Q: What are the two partners?

A: The target is the bacterial ribonuclease VapC, and the binder is a nanobody, numbered here sequentially along its chain.

Target, ribonuclease VapC: MLRAVIDTHALIWYLYGDSRLSLTARNFIEQVAEAGDQLAVSAITLAEMVYLGERERINPQTLERLIAEMASESTLLVEIPLNVAAVLTLKDVPRDIVPELPDRIITATAVSLKLPIITRDRKIQASAISVIW

Starting nanobody, the first parent sequence: QVQLQESGGGLVQPGGSLRLSCAASGLVLGFFVASWYRQAPGKERELVATTSNSGSSTQYADSVKGRFTISRDNAKNTVSLQMNSLKPEDTAVYYCNLRGDGLDPNKDYWGQGTQVTVSS

Whether a mutation helps or hurts binding here is a computer prediction, as are the structures, and no experiment has checked either.

Q: Take two mutations made together: Asn53→Asp in CDR2 and Asp101→Glu in CDR3. Both keep or add negative charge. How does this design compare with the parent sequence?

A: Predicted binding is weaker, so the parent sequence stays as it is. Asn53 has only a slight contact with target Arg65, and Asp53 turns that into a salt bridge. Asp101 starts with a salt bridge to Arg65 and two kinds of hydrogen bond to target Asn59, one from its backbone and one from its side chain. Glu101 keeps the salt bridge and the backbone bond but loses the side-chain one. Binder Tyr109 also gains a hydrogen bond to the backbone of target Tyr16. The lost bond to Asn59 may matter, since Glu is one carbon longer than Asp, but the two mutations come together and neither can be blamed alone.

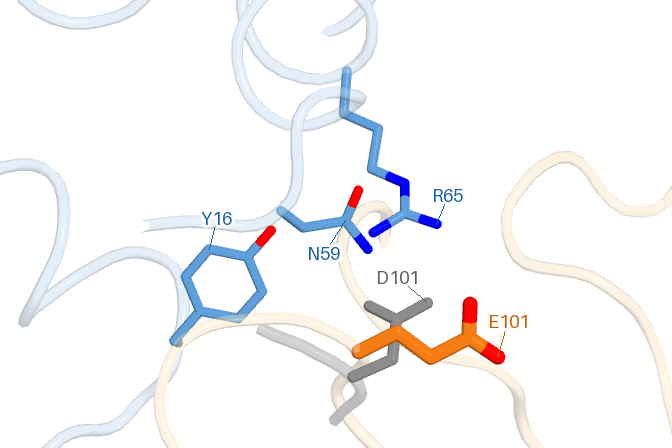
Asp101→Glu beside target residues Tyr16, Asn59 and Arg65 (blue), with the old side chain in gray and the new one in orange. Here and below, any dashes link polar atoms that lie close in one sampled model; the description keeps to bonds found in a majority of the models.

Q: Next, Gly26→Ala in CDR1 is paired with Asp104→Gln in CDR3, again on the starting sequence. One adds a single methyl group and the other removes a negative charge. What happens?

A: This design is predicted to weaken binding, and it is set aside. In the parent sequence, the backbone of Gly26 hydrogen-bonds to target Arg26 and Glu30; with Ala26, only the bond to Arg26 remains. At the other site, Asp104 lies near target Asp18, two negative charges side by side. Gln104 removes that repulsion and makes a slight contact with target Arg20. The loss at position 26 may outweigh the relief at 104, but the pair alone cannot show it.

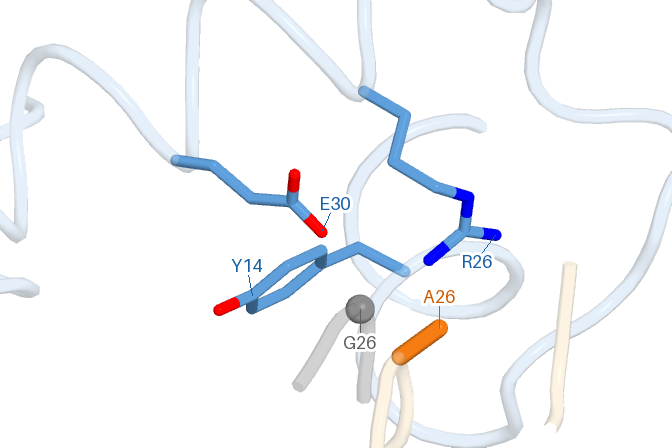
Gly26→Ala, shown with target residues Tyr14, Arg26 and Glu30.

Q: Phe31 sits in the middle of CDR1. What does Phe31→Trp do, as a single mutation that trades one aromatic ring for a larger one?

A: It is predicted to impair binding by a large margin, and Phe31 stays. Phe31 lies against five target residues: Leu15, Tyr16, Thr62, Arg65 and Leu66. With Trp31, the model no longer settles on a reliable placement of the binder, so there are no new contacts to read. Trp is aromatic and greasy too, so size is the likelier problem: the space that holds Phe may be too small for it.

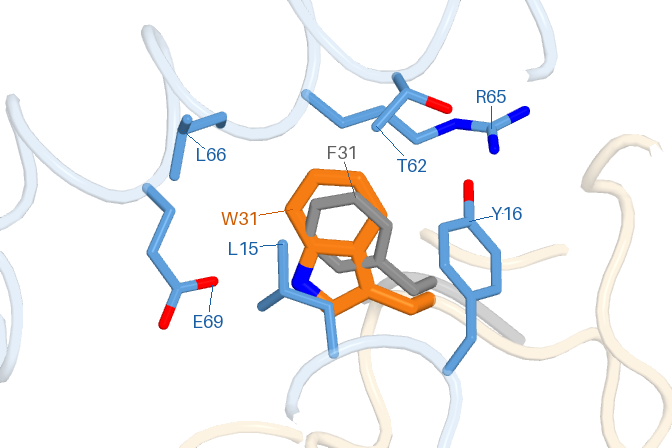
Phe31→Trp, shown with target residues Leu15, Tyr16, Thr62, Arg65, Leu66 and Glu69.

Q: Now two glycines gain charged side chains at once: Gly30→Arg in CDR1 and Gly102→Asp in CDR3. Is that better or worse than the starting sequence?

A: Predicted binding is stronger, and both mutations are carried forward into a new parent sequence. Gly30 has little more than a grazing contact with target Arg65. Arg30 reaches across Arg65, Ala68 and Glu69 and forms a salt bridge with Glu69. Gly102 lightly contacts Tyr16 and Asn59, whereas Asp102 rests against Tyr16 but brings its negative charge near Asp18. Elsewhere, binder Lys107 now contacts Asp18 and forms a salt bridge with it. The opposite charges of Arg30 and Glu69 offer a plausible reason for the gain, though the share owed to each mutation is not separated here.

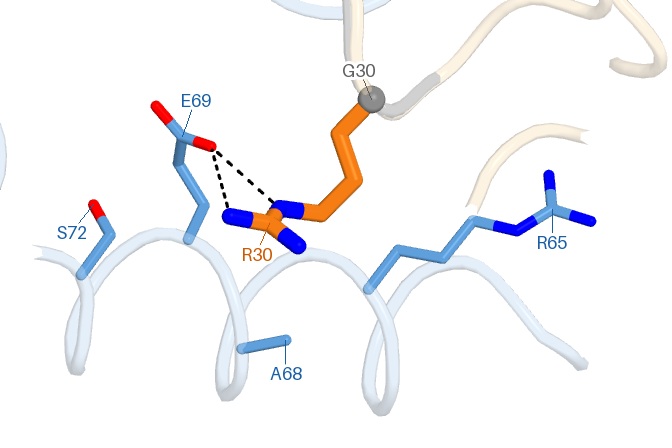
Gly30→Arg, shown with target residues Arg65, Ala68, Glu69 and Ser72.

Q: With Arg30 and Asp102 in place, position 31 is changed again, this time Phe31→His. The ring is smaller and more polar. Does it serve?

A: No; predicted binding is much weaker, and Phe31 is kept. It still covers the same five residues, Leu15, Tyr16, Thr62, Arg65 and Leu66, and with His31 the predicted placement of the binder again becomes unreliable. His is smaller than Phe where Trp is larger, so the site seems to want a ring of about Phe's size, and probably a greasy one.

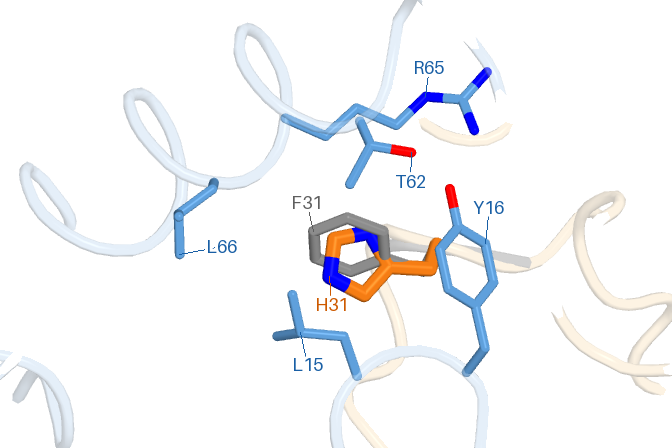
Phe31→His, laid onto the earlier design's pose, with target residues Leu15, Tyr16, Thr62, Arg65 and Leu66.

Q: Asp104→Gln returns, now by itself and on the parent sequence with Arg30 and Asp102. What does it do alone?

A: It is predicted to strengthen binding, and Gln104 joins the parent sequence. Asp104 places a negative charge near target Asp18. Gln104 is neutral and lies against target Tyr16 instead, while binder Pro105 comes into contact with Asp18. There is a cost: Lys107 loses both its contact and its salt bridge with Asp18. Less repulsion around Asp18 is a reasonable explanation for the net gain. The result also casts suspicion on Gly26→Ala in the earlier pair, although the parent sequence was different then.

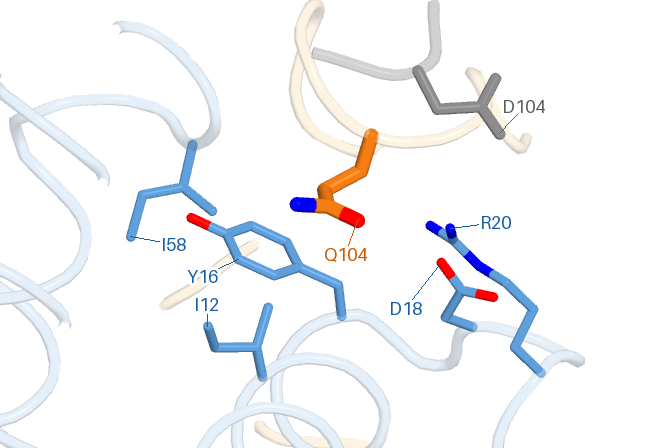
Asp104→Gln, shown with target residues Ile12, Tyr16, Asp18, Arg20 and Ile58.

Q: Phe32 is the neighbor of Phe31 in CDR1. What does Phe32→His do on this parent sequence?

A: Predicted binding is stronger, so His32 is carried forward. Phe32 only rests against target Tyr16. His32 keeps that contact and adds a hydrogen bond from its side chain to the backbone of Tyr16. Binder Leu27 also comes to touch target Gly17. The likely benefit is that His remains aromatic while offering a polar group, which Phe lacks.

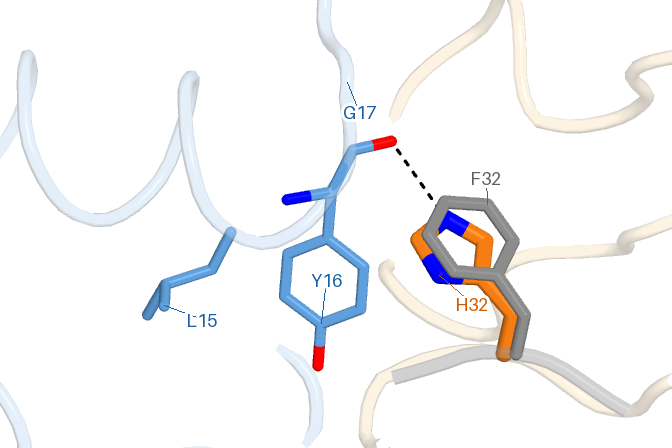
Phe32→His, shown with target residues Leu15, Tyr16 and Gly17.

Q: The parent sequence now holds Arg30, His32, Asp102 and Gln104. In CDR2, how does Asn53→Ser fare?

A: It is predicted to impair binding, and Asn53 stays. In this parent sequence, Asn53 lies snugly against target Arg65, while the shorter Ser53 hardly reaches it. Binder Leu103 picks up a contact with Asn59, which evidently does not make up the difference in the prediction. The simplest reading is that Ser is too small to cover Arg65 well.

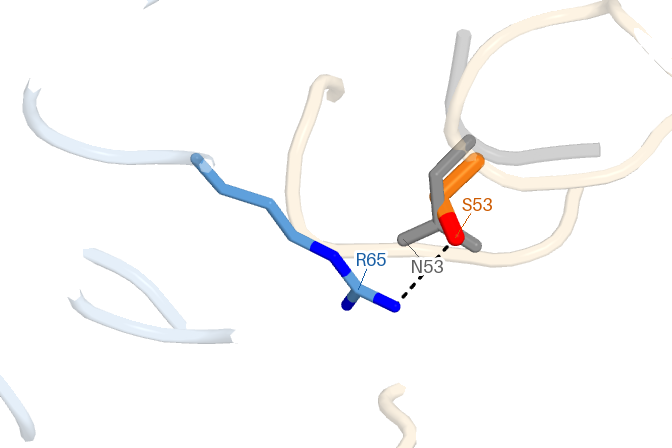
Asn53→Ser, shown with target residue Arg65.

Q: What if Asn53→Ser is combined with Asn106→Gly in CDR3?

A: Predicted binding is weaker than for the parent sequence, and neither mutation is kept. Ser53 again loses most of the contact with Arg65, and Leu103 again gains Asn59. In addition, the side chain of Asn106 hydrogen-bonds to target Ser19, and Gly106, having no side chain, is left without a steady contact. Asn53→Ser is already predicted to be harmful alone, so this pair does not reveal how much Asn106 contributes.

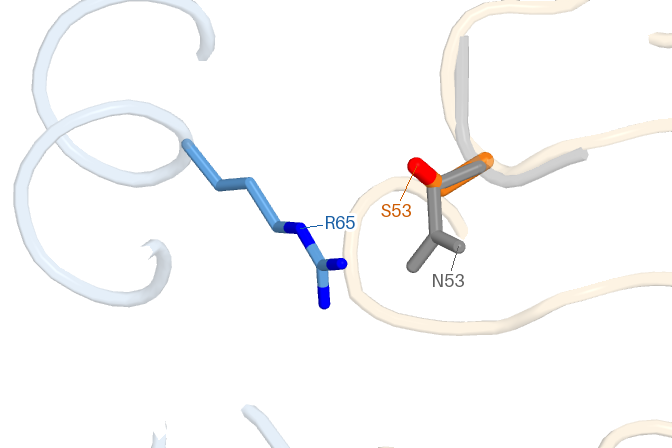
Asn53→Ser in the design that also carries Asn106→Gly, shown with target residue Arg65.

Q: Back to position 26 in CDR1, with a long, negatively charged side chain: Gly26→Glu. What is the result?

A: Predicted binding is much weaker, and Gly26 is retained. Its backbone hydrogen bonds to target Arg26 and Glu30 are present in the parent sequence, but with Glu26 the model finds no dependable arrangement of the two proteins. Glycine has no side chain, so the added bulk may simply not fit here.

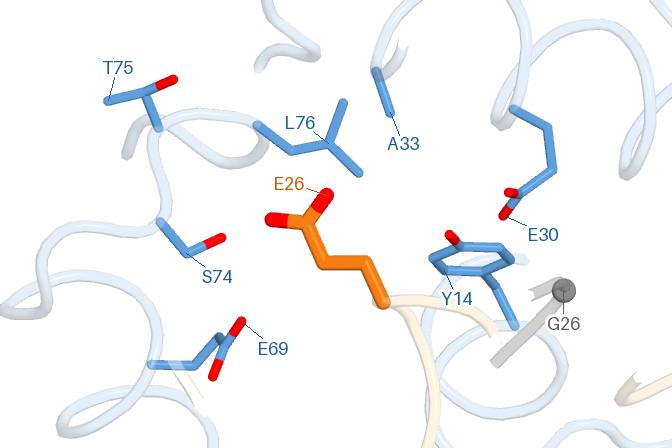
Gly26→Glu, laid onto the earlier design's pose, with target residues Tyr14, Glu30, Ala33, Glu69, Ser74, Thr75 and Leu76.

Q: Leu103→Asn swaps a greasy side chain in CDR3 for a polar one. How does that compare?

A: Predicted binding is essentially unchanged, so the parent sequence keeps Leu103. Leu103 lies against target residues Glu56, Arg57 and Ile58. Asn103 trades those contacts for a side-chain hydrogen bond to the backbone of Arg57, and binder Asp101 gains a hydrogen bond to Tyr16. Polar bonding may roughly offset the lost greasy contact.

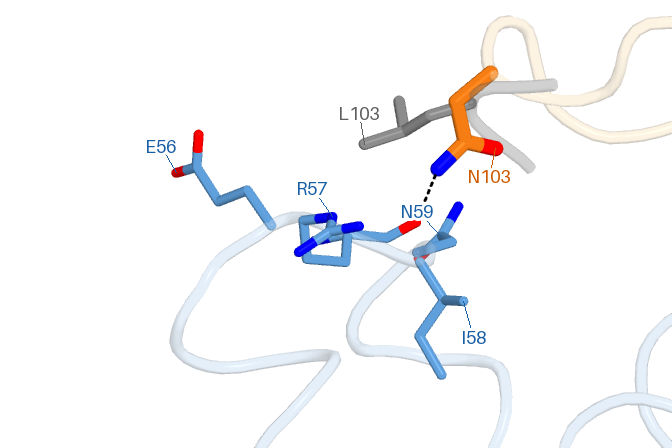
Leu103→Asn, shown with target residues Glu56, Arg57, Ile58 and Asn59.

Q: Consider Phe31→Ser in CDR1 together with Asp102→Trp in CDR3, one side chain shrinking and the other growing. What is predicted?

A: This design is predicted to weaken binding severely, and it is dropped. Phe31 gives up its place against Leu15, Tyr16, Thr62, Arg65 and Leu66. Asp102 gives up its contact with Tyr16, along with its awkward closeness to Asp18. No trustworthy placement replaces them. Since other changes at Phe31 are just as damaging alone, Ser31 is a likely culprit, but the effect of Trp102 remains unknown.

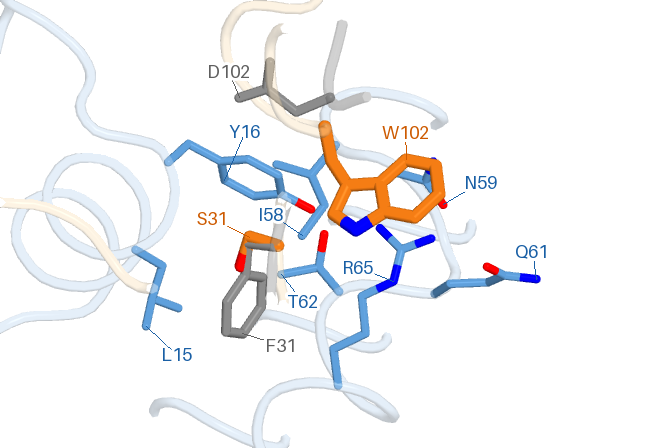
Asp102→Trp and Phe31→Ser, laid onto the earlier design's pose, with target residues Leu15, Tyr16, Ile58, Asn59, Gln61, Thr62 and Arg65.

Q: Gly26→Gln is close in size to the Glu version but carries no charge. Does neutrality change the picture?

A: It does not: predicted binding is again much weaker, and Gly26 remains. Once more the backbone bonds to Arg26 and Glu30 have no reliable counterpart in the new model. Because Gln is neutral, negative charge cannot be the whole explanation for the Glu result. Side-chain bulk fits both.

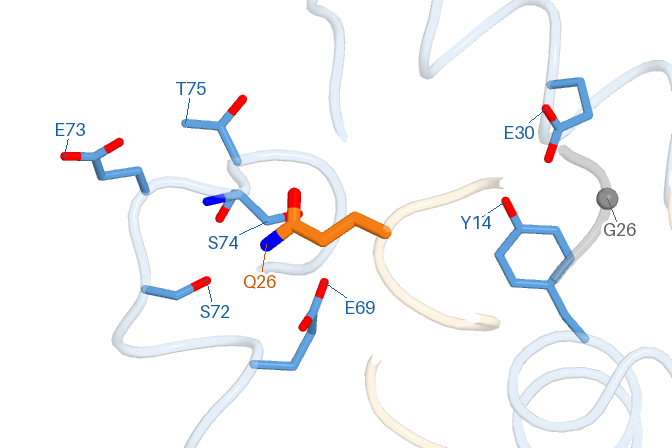
Gly26→Gln, laid onto the earlier design's pose, with target residues Tyr14, Glu30, Glu69, Ser72, Glu73, Ser74 and Thr75.

Q: Then try a much smaller side chain at the same place, Gly26→Ser. What happens?

A: Even this is predicted to impair binding strongly, and the parent sequence is unchanged. The binder's position is uncertain in the model, so the fate of the bonds to Arg26 and Glu30 cannot be read. Ser is small, which suggests that this spot has little room for any side chain at all.

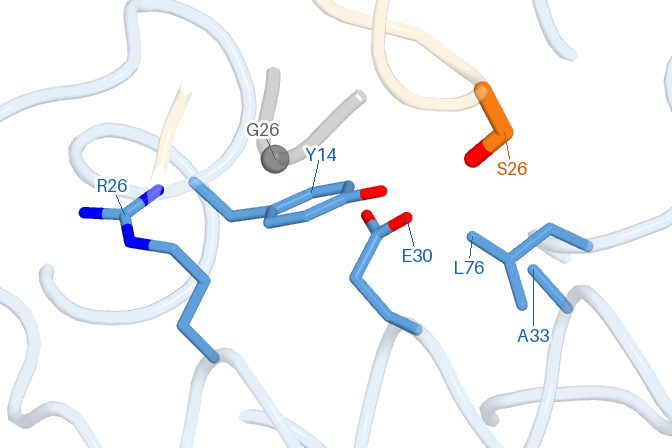
Gly26→Ser, laid onto the earlier design's pose, with target residues Tyr14, Arg26, Glu30, Ala33 and Leu76.

Q: Arg30 entered alongside Asp102. What does Arg30→Ser show when it is made alone?

A: Predicted binding is weaker, so Arg30 stays. Arg30 spans Arg65, Ala68 and Glu69 and holds a salt bridge with Glu69. Ser30 keeps only a hydrogen bond to Glu69, while Asp101 gains one to Tyr16. Ser is short and uncharged, which plausibly explains the loss. This supports a real share for Arg30 in the earlier paired gain, at least relative to Ser.

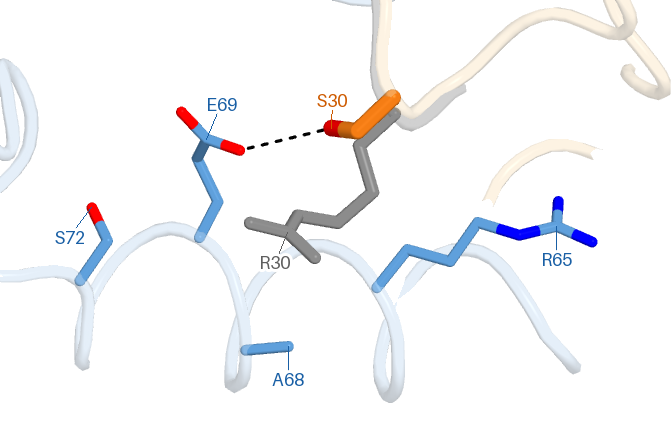
Arg30→Ser, shown with target residues Arg65, Ala68, Glu69 and Ser72.

Q: And Phe31→Thr, a small side chain without a ring?

A: Predicted binding is much weaker, and Phe31 holds its place. Its broad contact with Leu15, Tyr16, Thr62, Arg65 and Leu66 is not replaced by anything the model can place with assurance. Thr is smaller and more polar than Phe, so it probably cannot fill the same greasy site.

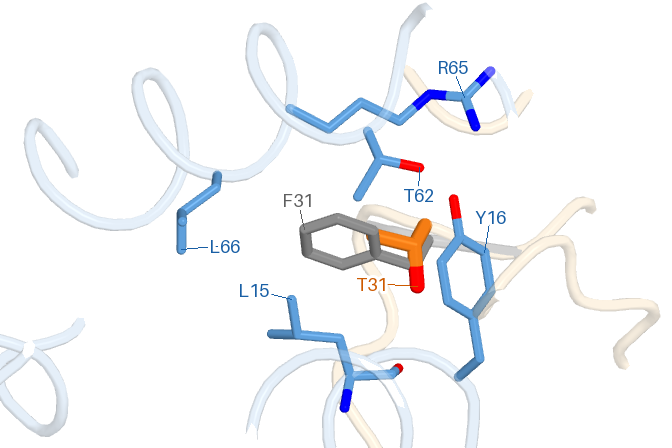
Phe31→Thr, laid onto the earlier design's pose, with target residues Leu15, Tyr16, Thr62, Arg65 and Leu66.

Q: Leu27, also in CDR1, touches the target in the current parent sequence. What about Leu27→Phe?

A: It is predicted to weaken binding, and Leu27 is kept. Both Leu27 and Phe27 touch target Gly17. The design also gains a salt bridge between binder Lys107 and Asp18, though Lys107 now sits near the positive charge of Arg20. These contacts do not clearly explain the weaker prediction.

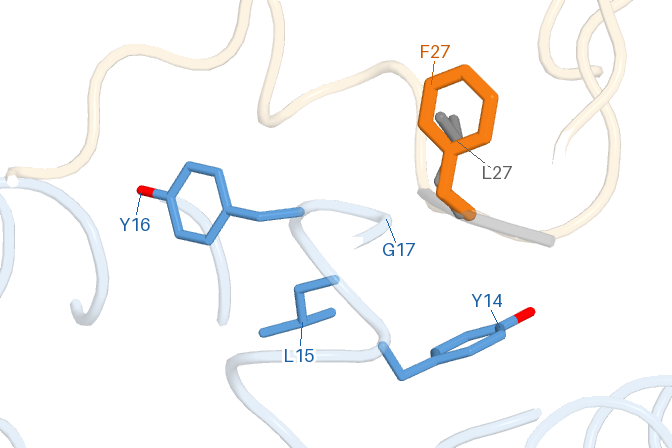
Leu27→Phe, shown with target residues Tyr14, Leu15, Tyr16 and Gly17.

Q: Which design stands as the best overall?

A: It is the one that combines Gly30→Arg, Phe32→His, Gly102→Asp and Asp104→Gln. Its predicted binding is much stronger than that of the starting sequence, and the model places it with confidence.

Best design: QVQLQESGGGLVQPGGSLRLSCAASGLVLRFHVASWYRQAPGKERELVATTSNSGSSTQYADSVKGRFTISRDNAKNTVSLQMNSLKPEDTAVYYCNLRGDDLQPNKDYWGQGTQVTVSS

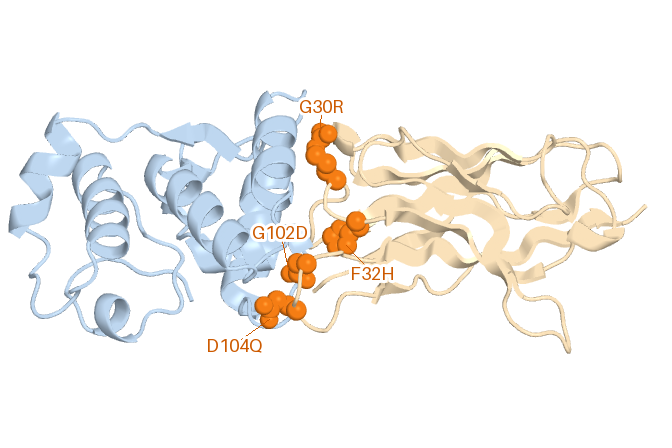
The whole complex, with the target in pale blue, the binder in pale orange, and the side chains that differ from the starting nanobody as orange spheres.

Q: What, then, does this target want from a binder?

A: The predictions favor a CDR1 that carries much of the interface. Position 31 calls for Phe against Leu15, Tyr16, Thr62, Arg65 and Leu66: Trp, His and Thr all fare far worse alone, and Ser does so in a pair. Position 26 favors Gly, whose backbone bonds to Arg26 and Glu30. Glu, Gln and Ser are all strongly disfavored there, and Ala appears only in a weaker pair.

Position 30 suits a long, positively charged side chain that can meet Glu69, with Arg predicted to beat Ser. Position 32 favors His, an aromatic ring that can also hydrogen-bond to the backbone of Tyr16. Leu is preferred over Phe at position 27, for reasons the contacts leave open.

In CDR2, Asn53 is favored for covering Arg65, and Ser is too short to do it well. Asp at that position was tried only together with another change, so its own effect is unsettled.

In CDR3, position 104 favors neutral Gln over Asp, which suggests avoiding extra negative charge near Asp18. That is not a firm rule, because Asp102 also sits near Asp18 in the best design, and its own contribution was never isolated. Position 103 tolerates either greasy Leu or polar Asn. Asp101, with its links to Asn59 and Arg65, and Asn106, with its bond to Ser19, look worth keeping, but each was changed only alongside another residue, so the evidence for them is weaker.